A binder for this site on a putative inorganic diphosphatase from a Vulcanimicrobiota bacterium has to satisfy two kinds of chemistry at once. One part of the surface is a helix, where leucines and glycines lie beside a histidine and an arginine. Next to it runs an acidic loop, with further arginines nearby. Nonpolar surface has to be covered without stranding the charged groups around it.

Target sequence: MEYDAILFDLFGTLVDDEGRAIEGAAELLVRLGGYKRALVTSCGRGLAVGLLRHAGLPAFEILVTADDVEANKPAPDGYLAAAKLLDIVPERCLVVEDSQQGIAAARAAGMDVVAVLRGRERGFALAATHAFKSLVHFGDALQVGPNSRVRL

Starting binder, a 72-residue minibinder: MRMELRRAEDGRLELHISSRRHKPLVLRGDRNRVEALREFKAALEERARRDPRARALYEVAIDVLDYVLARA

At the outset, the binder's second helix lays Val60, Asp63, Val64, Tyr67 and Val68 along the target helix, from Gly46 to His54. Met3 and Leu5, on the binder's first strand, meet target Leu47, while the binder loop carrying Ser19, Arg20 and Arg21 faces target Asp17 and Glu18. Every structure and outcome here is a computer prediction, and none comes from an experiment. Each design is made from the running best and compared with it, and edits always refer to binder residues.

Val60Ser scores far above the starting design. The valine, in the second helix, rests against target Gly19 and His54. Serine keeps touching His54 and adds hydrogen bonds to it and to the backbone of target Glu18, while binder His22 gains its own hydrogen bond to Glu18. The gain may come from the hydroxyl, from shedding bulk where the target's helix and loop meet, or from both. This becomes the running best.

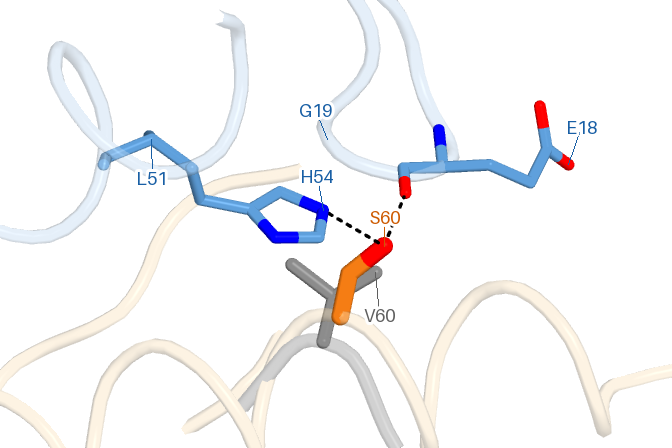
Val60Ser beside target Glu18, Gly19, Leu51 and His54, with the old side chain in gray, the new one in orange and target residues in blue. Here and below, any dashes link polar atoms that lie close in one sampled model; a bond that most other predictions lack is treated as absent in the text.

His22Arg is predicted to impair binding severely. Arginine might seem a natural partner for an acidic loop, but it finds no lasting contact where histidine donated or shared a hydrogen bond with target Glu18. Binder Arg20 and Arg21 also lose interactions with target Asp17 and Glu18, suggesting that the longer side chain unsettles the binder's loop. His22 stays.

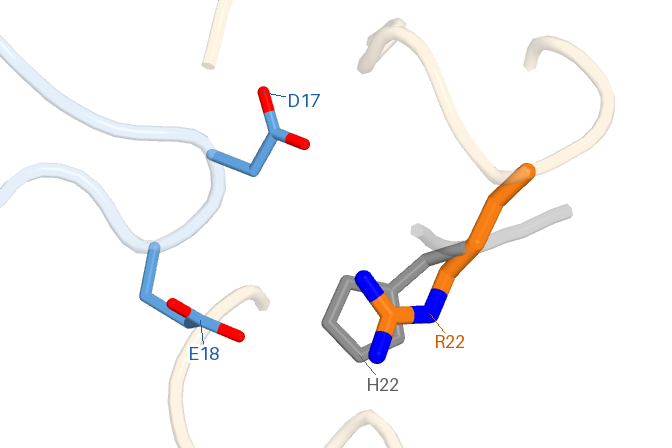
His22Arg with target Asp17 and Glu18.

Ile17Leu scores level with the running best. Neither isomer at this position in the binder's second strand makes steady contact with the target, which fits the neutral result. The edit is not kept.

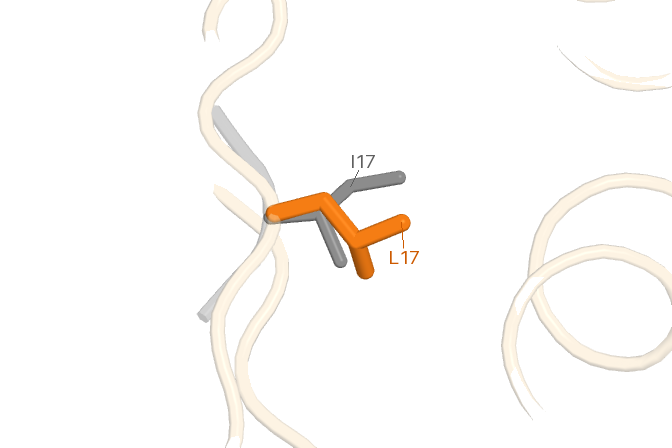
Ile17Leu, with no target residue close enough to draw.

Arg21Asp/Glu35Ala underperforms badly in silico. Binder Arg21 lies against target Asp17 and forms a salt bridge with Glu18. Aspartate gives up that bridge and puts a negative charge near Asp17, and binder Arg20 loses a salt bridge to Asp17 too. Position 35, in the first helix, is off the interface either way, so the charge reversal is the likelier cause, though it is not tested alone. Both edits are dropped.

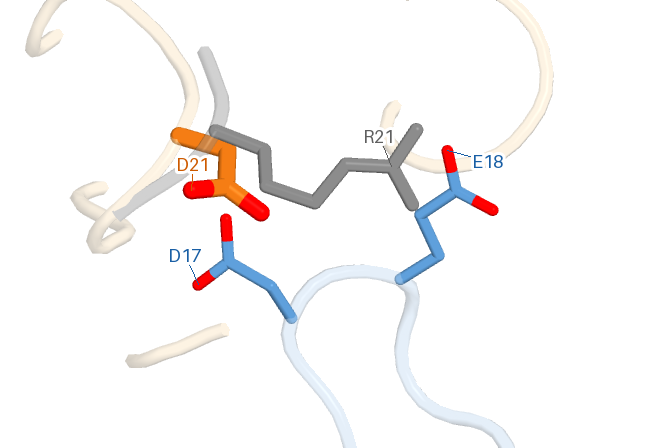
Arg21Asp with target Asp17 and Glu18.

Ser60Ala/Val64Ala outperforms the running best in silico. Ala60 gives up the serine's hydrogen bonds and nestles against target Gly19 and His54, while Ala64 touches the same target residues as valine did: Leu47, Gly50 and Leu51. Binder Met1 shifts to reach target Phe11, Asp17 and Leu51. Smaller side chains may let the helices sit closer, especially over a glycine. Neither edit can take sole credit, but the serine's hydrogen bonds are evidently dispensable here. Both alanines are carried forward.

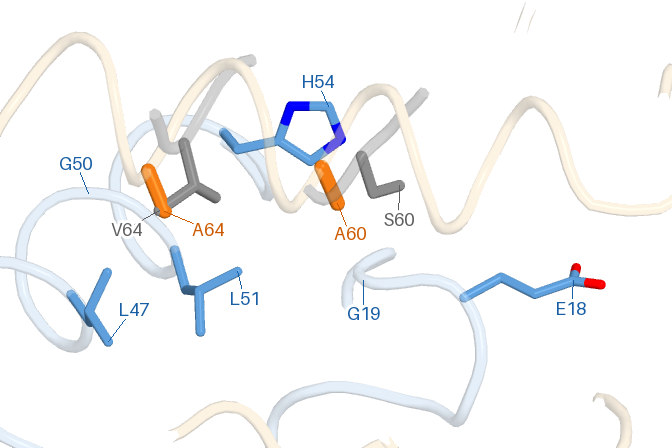
Ser60Ala and Val64Ala among target Glu18, Gly19, Leu47, Gly50, Leu51 and His54.

With Glu59Asp, predicted binding is essentially unchanged. This second-helix residue only grazes target His54 at either length, and the charge is conserved. The running best keeps Glu59.

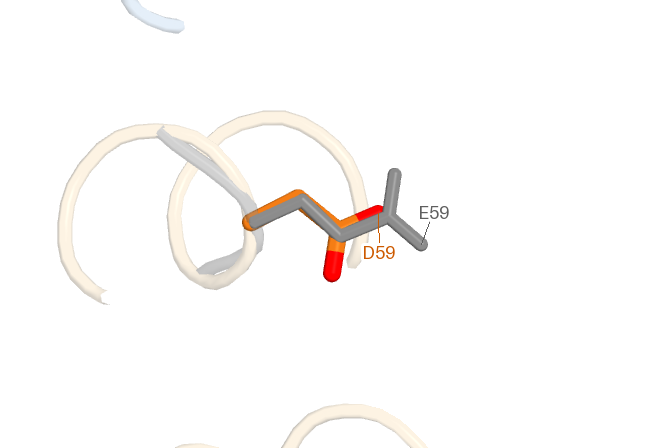
Glu59Asp, with no target residue near enough to be shown.

Ala60Val scores far below the running best. Alanine fits against target Gly19 and His54, but with valine the complex cannot be placed reliably. The starting design accommodated Val60 alongside Val64, so one inference is that the arrangement with Ala64 leaves too little room for a branched side chain. Ala60 remains.

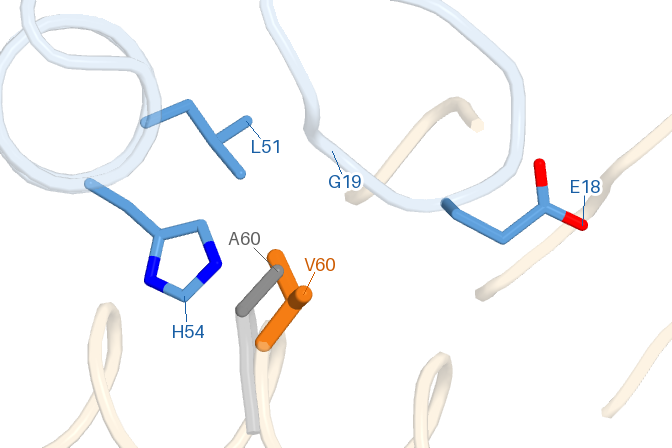
Ala60Val with target Glu18, Gly19, Leu51 and His54.

Arg21Tyr/Arg53Gly is predicted to impair binding. Tyrosine still leans on target Asp17 but cannot reproduce the salt bridge to Glu18. Binder position 53, in a loop, only brushes Glu18 as either arginine or glycine. The lost bridge is a plausible cause, although the pair also removes a second positive charge near the acidic loop. Neither edit is kept.

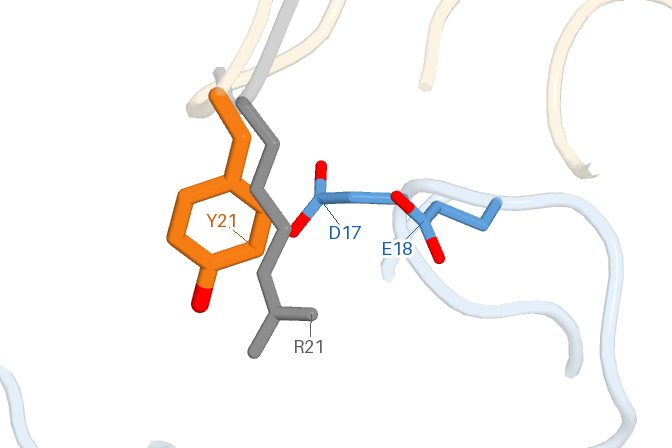
Arg21Tyr with target Asp17 and Glu18.

Arg20Asn scores about the same as the running best. Binder Arg20 touches target Asp17 but also sits near the like charges of target Arg118 and Arg120. Asparagine avoids that repulsion, stays against Asp17 and makes a backbone-mediated hydrogen bond with it, while binder Arg2 loses contact with target Phe11. These changes may offset one another or simply matter little. Arg20 is retained.

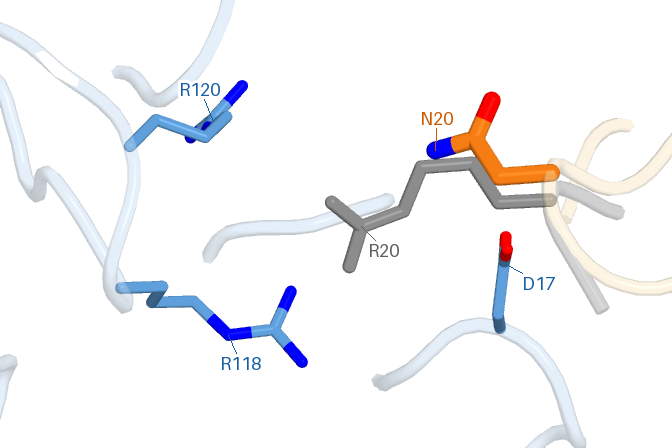
Arg20Asn with target Asp17, Arg118 and Arg120.

Leu5Phe/Ala60Ser underperforms by a wide margin in silico. Phenylalanine meets target Leu47 as leucine did, and serine recovers its hydrogen bonds to target His54 and the Glu18 backbone. Binder Met1 and Met3 even gain contacts, so a richer interface need not rank higher. The ring may fit poorly, or serine may suit the Ala64 background less well, and this design cannot separate the two. It is set aside.

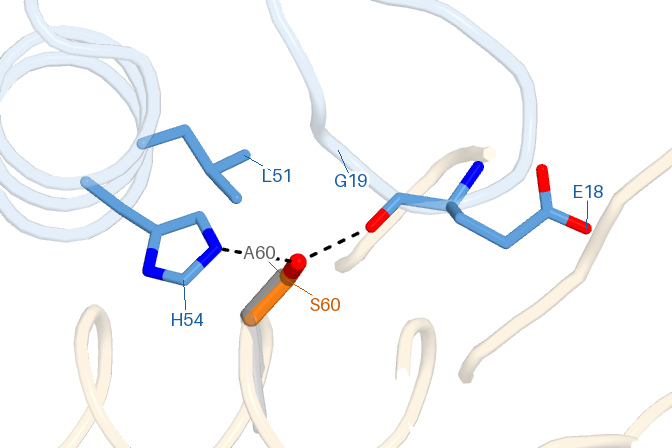
Ala60Ser with target Glu18, Gly19, Leu51 and His54.

Ser19Thr/Arg21Tyr is predicted to impair binding sharply. In the running best, binder Ser19 hydrogen-bonds to the backbone of target Asp17, whereas threonine merely touches that residue. Tyr21 again forfeits the salt bridge to target Glu18, and binder His22 loses its hydrogen bond there. Trading directed polar interactions for simple contact seems to suit this acidic loop poorly. Both edits are discarded.

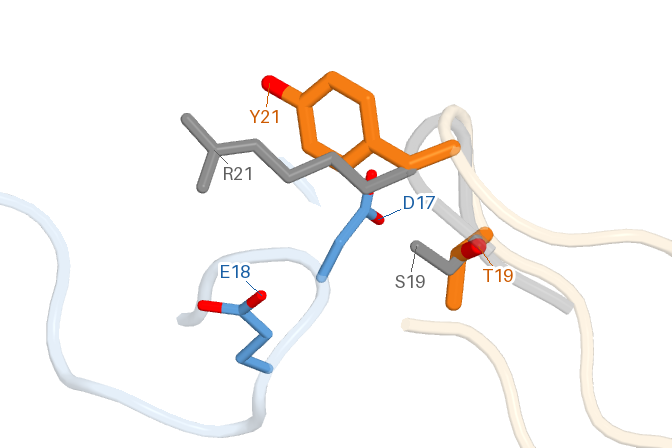
Ser19Thr and Arg21Tyr with target Asp17 and Glu18.

Asp63Leu/Tyr67Trp scores far below the running best. In the second helix, Asp63 hydrogen-bonds to target His54, and Tyr67 spreads across target Gly46, Val49, Gly50 and Arg53. Leucine's side chain cannot form that bond, and tryptophan brings a larger ring to the same surface. No dependable binding geometry emerges, so which edit does the harm is unclear. Neither is carried forward.

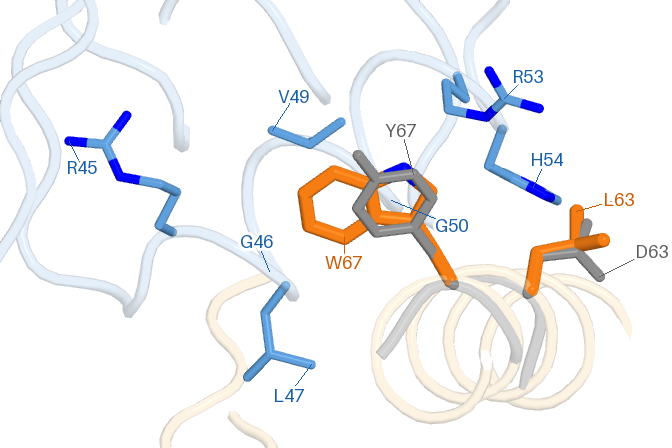
Asp63Leu and Tyr67Trp laid onto the earlier design's pose, with target Arg45, Gly46, Leu47, Val49, Gly50, Arg53 and His54.

Met3Leu/Arg20Leu makes no appreciable difference in silico. Leu3 keeps methionine's contact with target Leu47 and also reaches Leu51. Leu20 stays against target Asp17, bonding to it through the backbone, and removes the charge near target Arg118 and Arg120. Together with the asparagine result, this suggests that the side chain at position 20 matters little. The running best is unchanged.

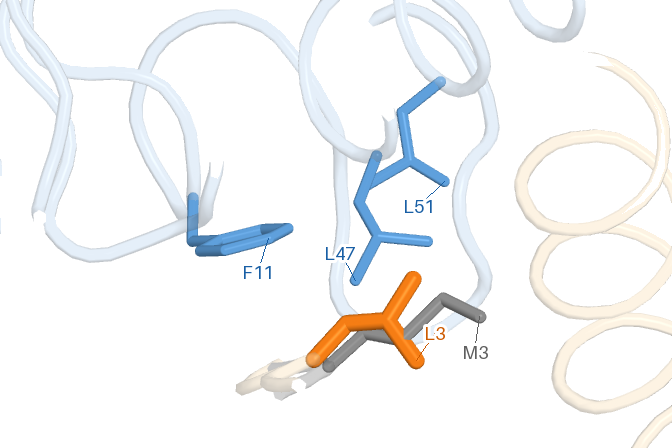
Met3Leu with target Phe11, Leu47 and Leu51.

For Ser19Tyr/Arg21Lys, the score falls far below the running best. The prediction settles on no trustworthy arrangement to replace the one in which binder Ser19 bonds to the target Asp17 backbone and binder Arg21 pairs with target Glu18. Lysine preserves the charge, so the bulky tyrosine is a suspect, but lysine also lacks arginine's broad hydrogen-bonding tip. Both edits are dropped.

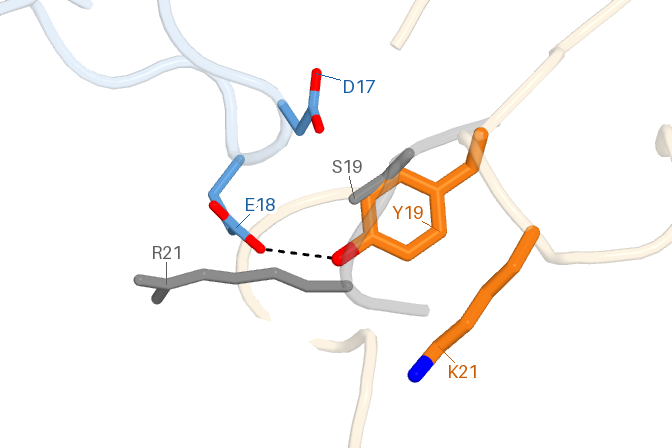
Ser19Tyr and Arg21Lys with target Asp17 and Glu18.

Leu5Phe/Arg53Phe underperforms heavily in silico. Phe5 still touches target Leu47, and binder position 53 loses only a glancing contact with target Glu18. The contacts do not explain so large a drop. Both designs containing Phe5 fare much worse, which casts suspicion on the ring without isolating it. Leu5 and Arg53 stay in the binder.

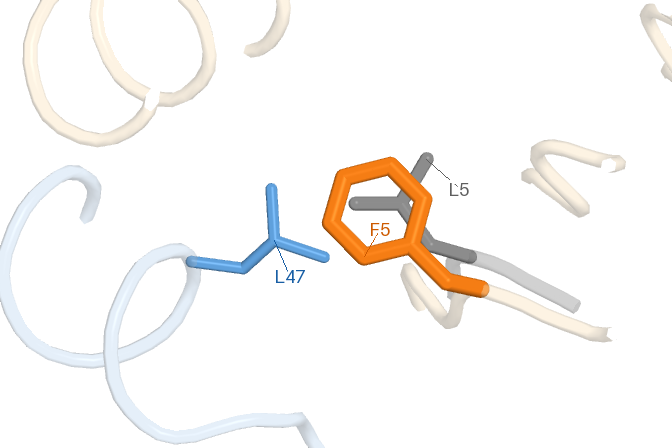
Leu5Phe with target Leu47.

Leu5Met/Ser19Thr scores below the running best. Methionine preserves the contact with target Leu47, while threonine again loses serine's hydrogen bond to the target Asp17 backbone. Its extra methyl group may turn the hydroxyl away, though the more flexible Met5 could share the blame. The pair is not adopted.

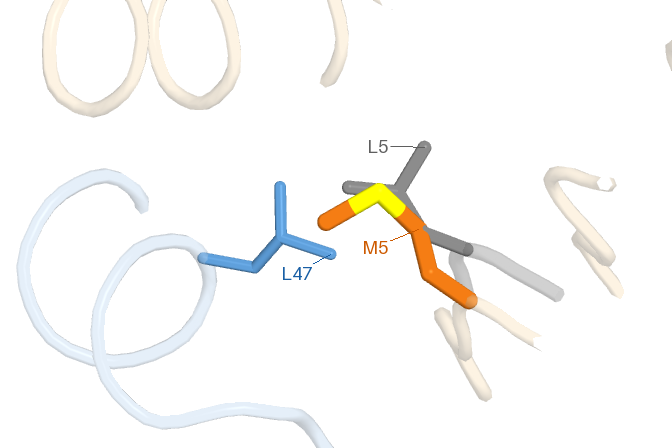
Leu5Met with target Leu47.

Ala60Gln/Tyr67Asp is predicted to impair binding greatly. Glutamine puts a long side chain where alanine fits against target Gly19 and His54, and aspartate removes the ring covering target Gly46, Val49, Gly50 and Arg53. The binder's placement becomes uncertain, so crowding at one site and lost coverage at the other are only possible explanations. Neither edit survives.

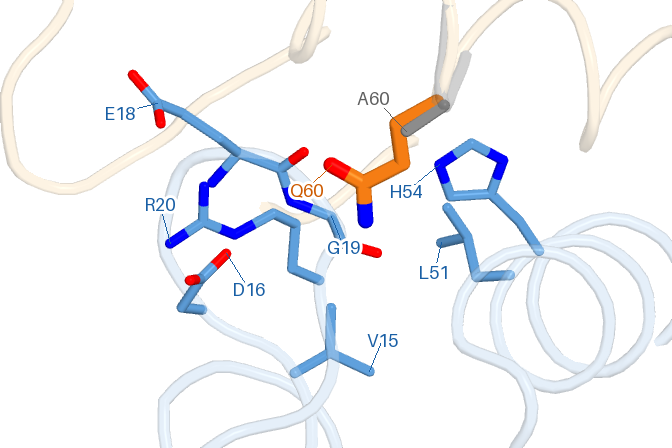
Ala60Gln laid onto the earlier design's pose, with target Val15, Asp16, Glu18, Gly19, Arg20, Leu51 and His54.

Leu5Tyr/Arg21Gln scores far below the running best. It puts another aromatic ring where leucine meets target Leu47 and removes the charge that pairs with target Glu18. The modelled complex is too uncertain to yield new contacts, but both changes resemble earlier unfavorable ones. They are left behind.

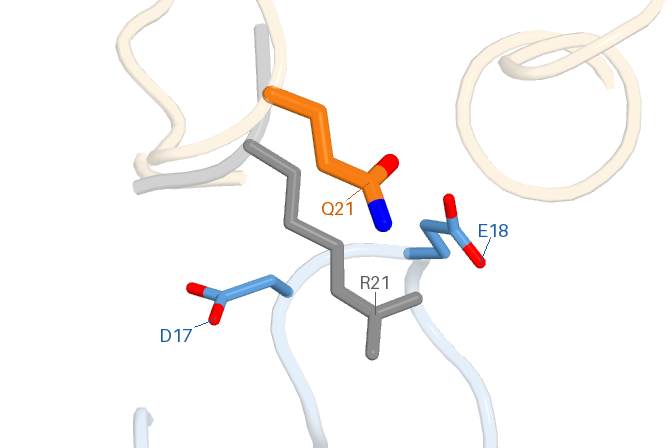
Arg21Gln laid onto the earlier design's pose, with target Asp17 and Glu18.

Ile17Leu/Asp51Glu is predicted to improve binding. Neither binder position, 17 in the second strand or 51 in a loop, holds a steady contact with the target before or after, so the interface offers no explanation. Ile17Leu alone was neutral on an earlier background, which hints at Asp51Glu or the combination, perhaps acting through the binder's own fold. Both edits are kept.

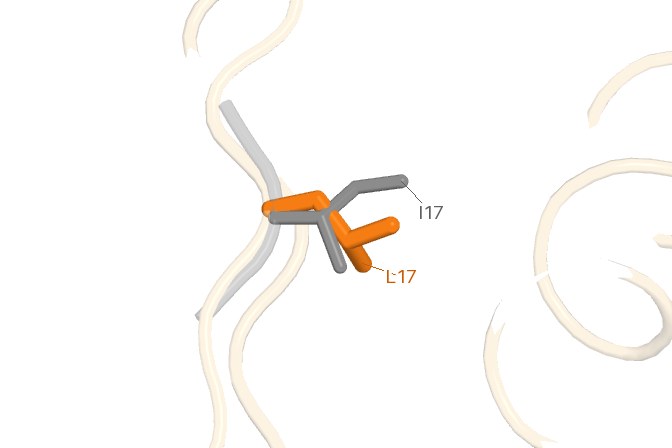
Ile17Leu, with no target residue within drawing range.

This last design is the best overall. It differs from the start by Ile17Leu/Asp51Glu/Val60Ala/Val64Ala, scores far above it, and has a confidently predicted interface.

Final binder: MRMELRRAEDGRLELHLSSRRHKPLVLRGDRNRVEALREFKAALEERARREPRARALYEAAIDALDYVLARA

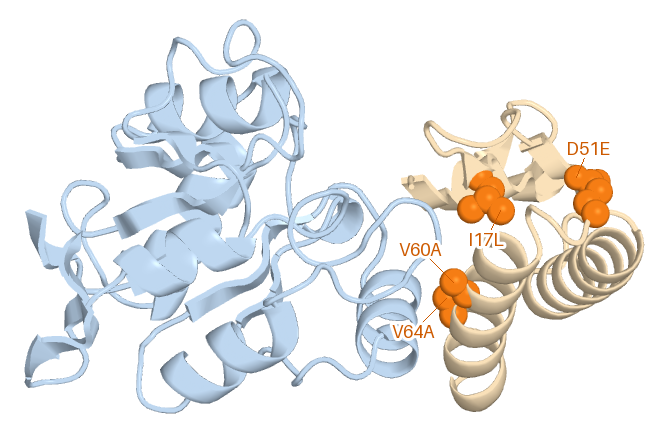
The final complex, with the target in pale blue, the binder in pale orange and the side chains that differ from the start as orange spheres.

Against the target helix, the predictions favor small side chains at binder positions 60 and 64, with alanines facing target His54 and the Leu47, Gly50 and Leu51 patch. Around them, binder Asp63 hydrogen-bonds to His54, Tyr67 covers the surface from Gly46 to Arg53, and Val68 meets Gly46 and Leu47. Binder Met1, Met3 and Leu5 supply nonpolar contact with target Phe11, Leu47 and Leu51.

At the target's acidic loop, the predictions favor keeping binder Ser19, Arg21 and His22. In the final model His22 hydrogen-bonds to target Glu18, which binder Ala56 and Leu57 also touch. Ser19 and Arg21 are not among that model's steady contacts, yet every design replacing either scores lower, always with a second edit present. Binder Arg20 forms a salt bridge with target Asp17 in the final model, but its position appears tolerant, as does 59.

The changes to avoid are bulk at binder position 60 and arginine at 22. On the weaker evidence of paired edits, the predictions also disfavor aromatic rings at 5, larger side chains at 19, an acidic or neutral residue at 21, and replacing Asp63 or Tyr67.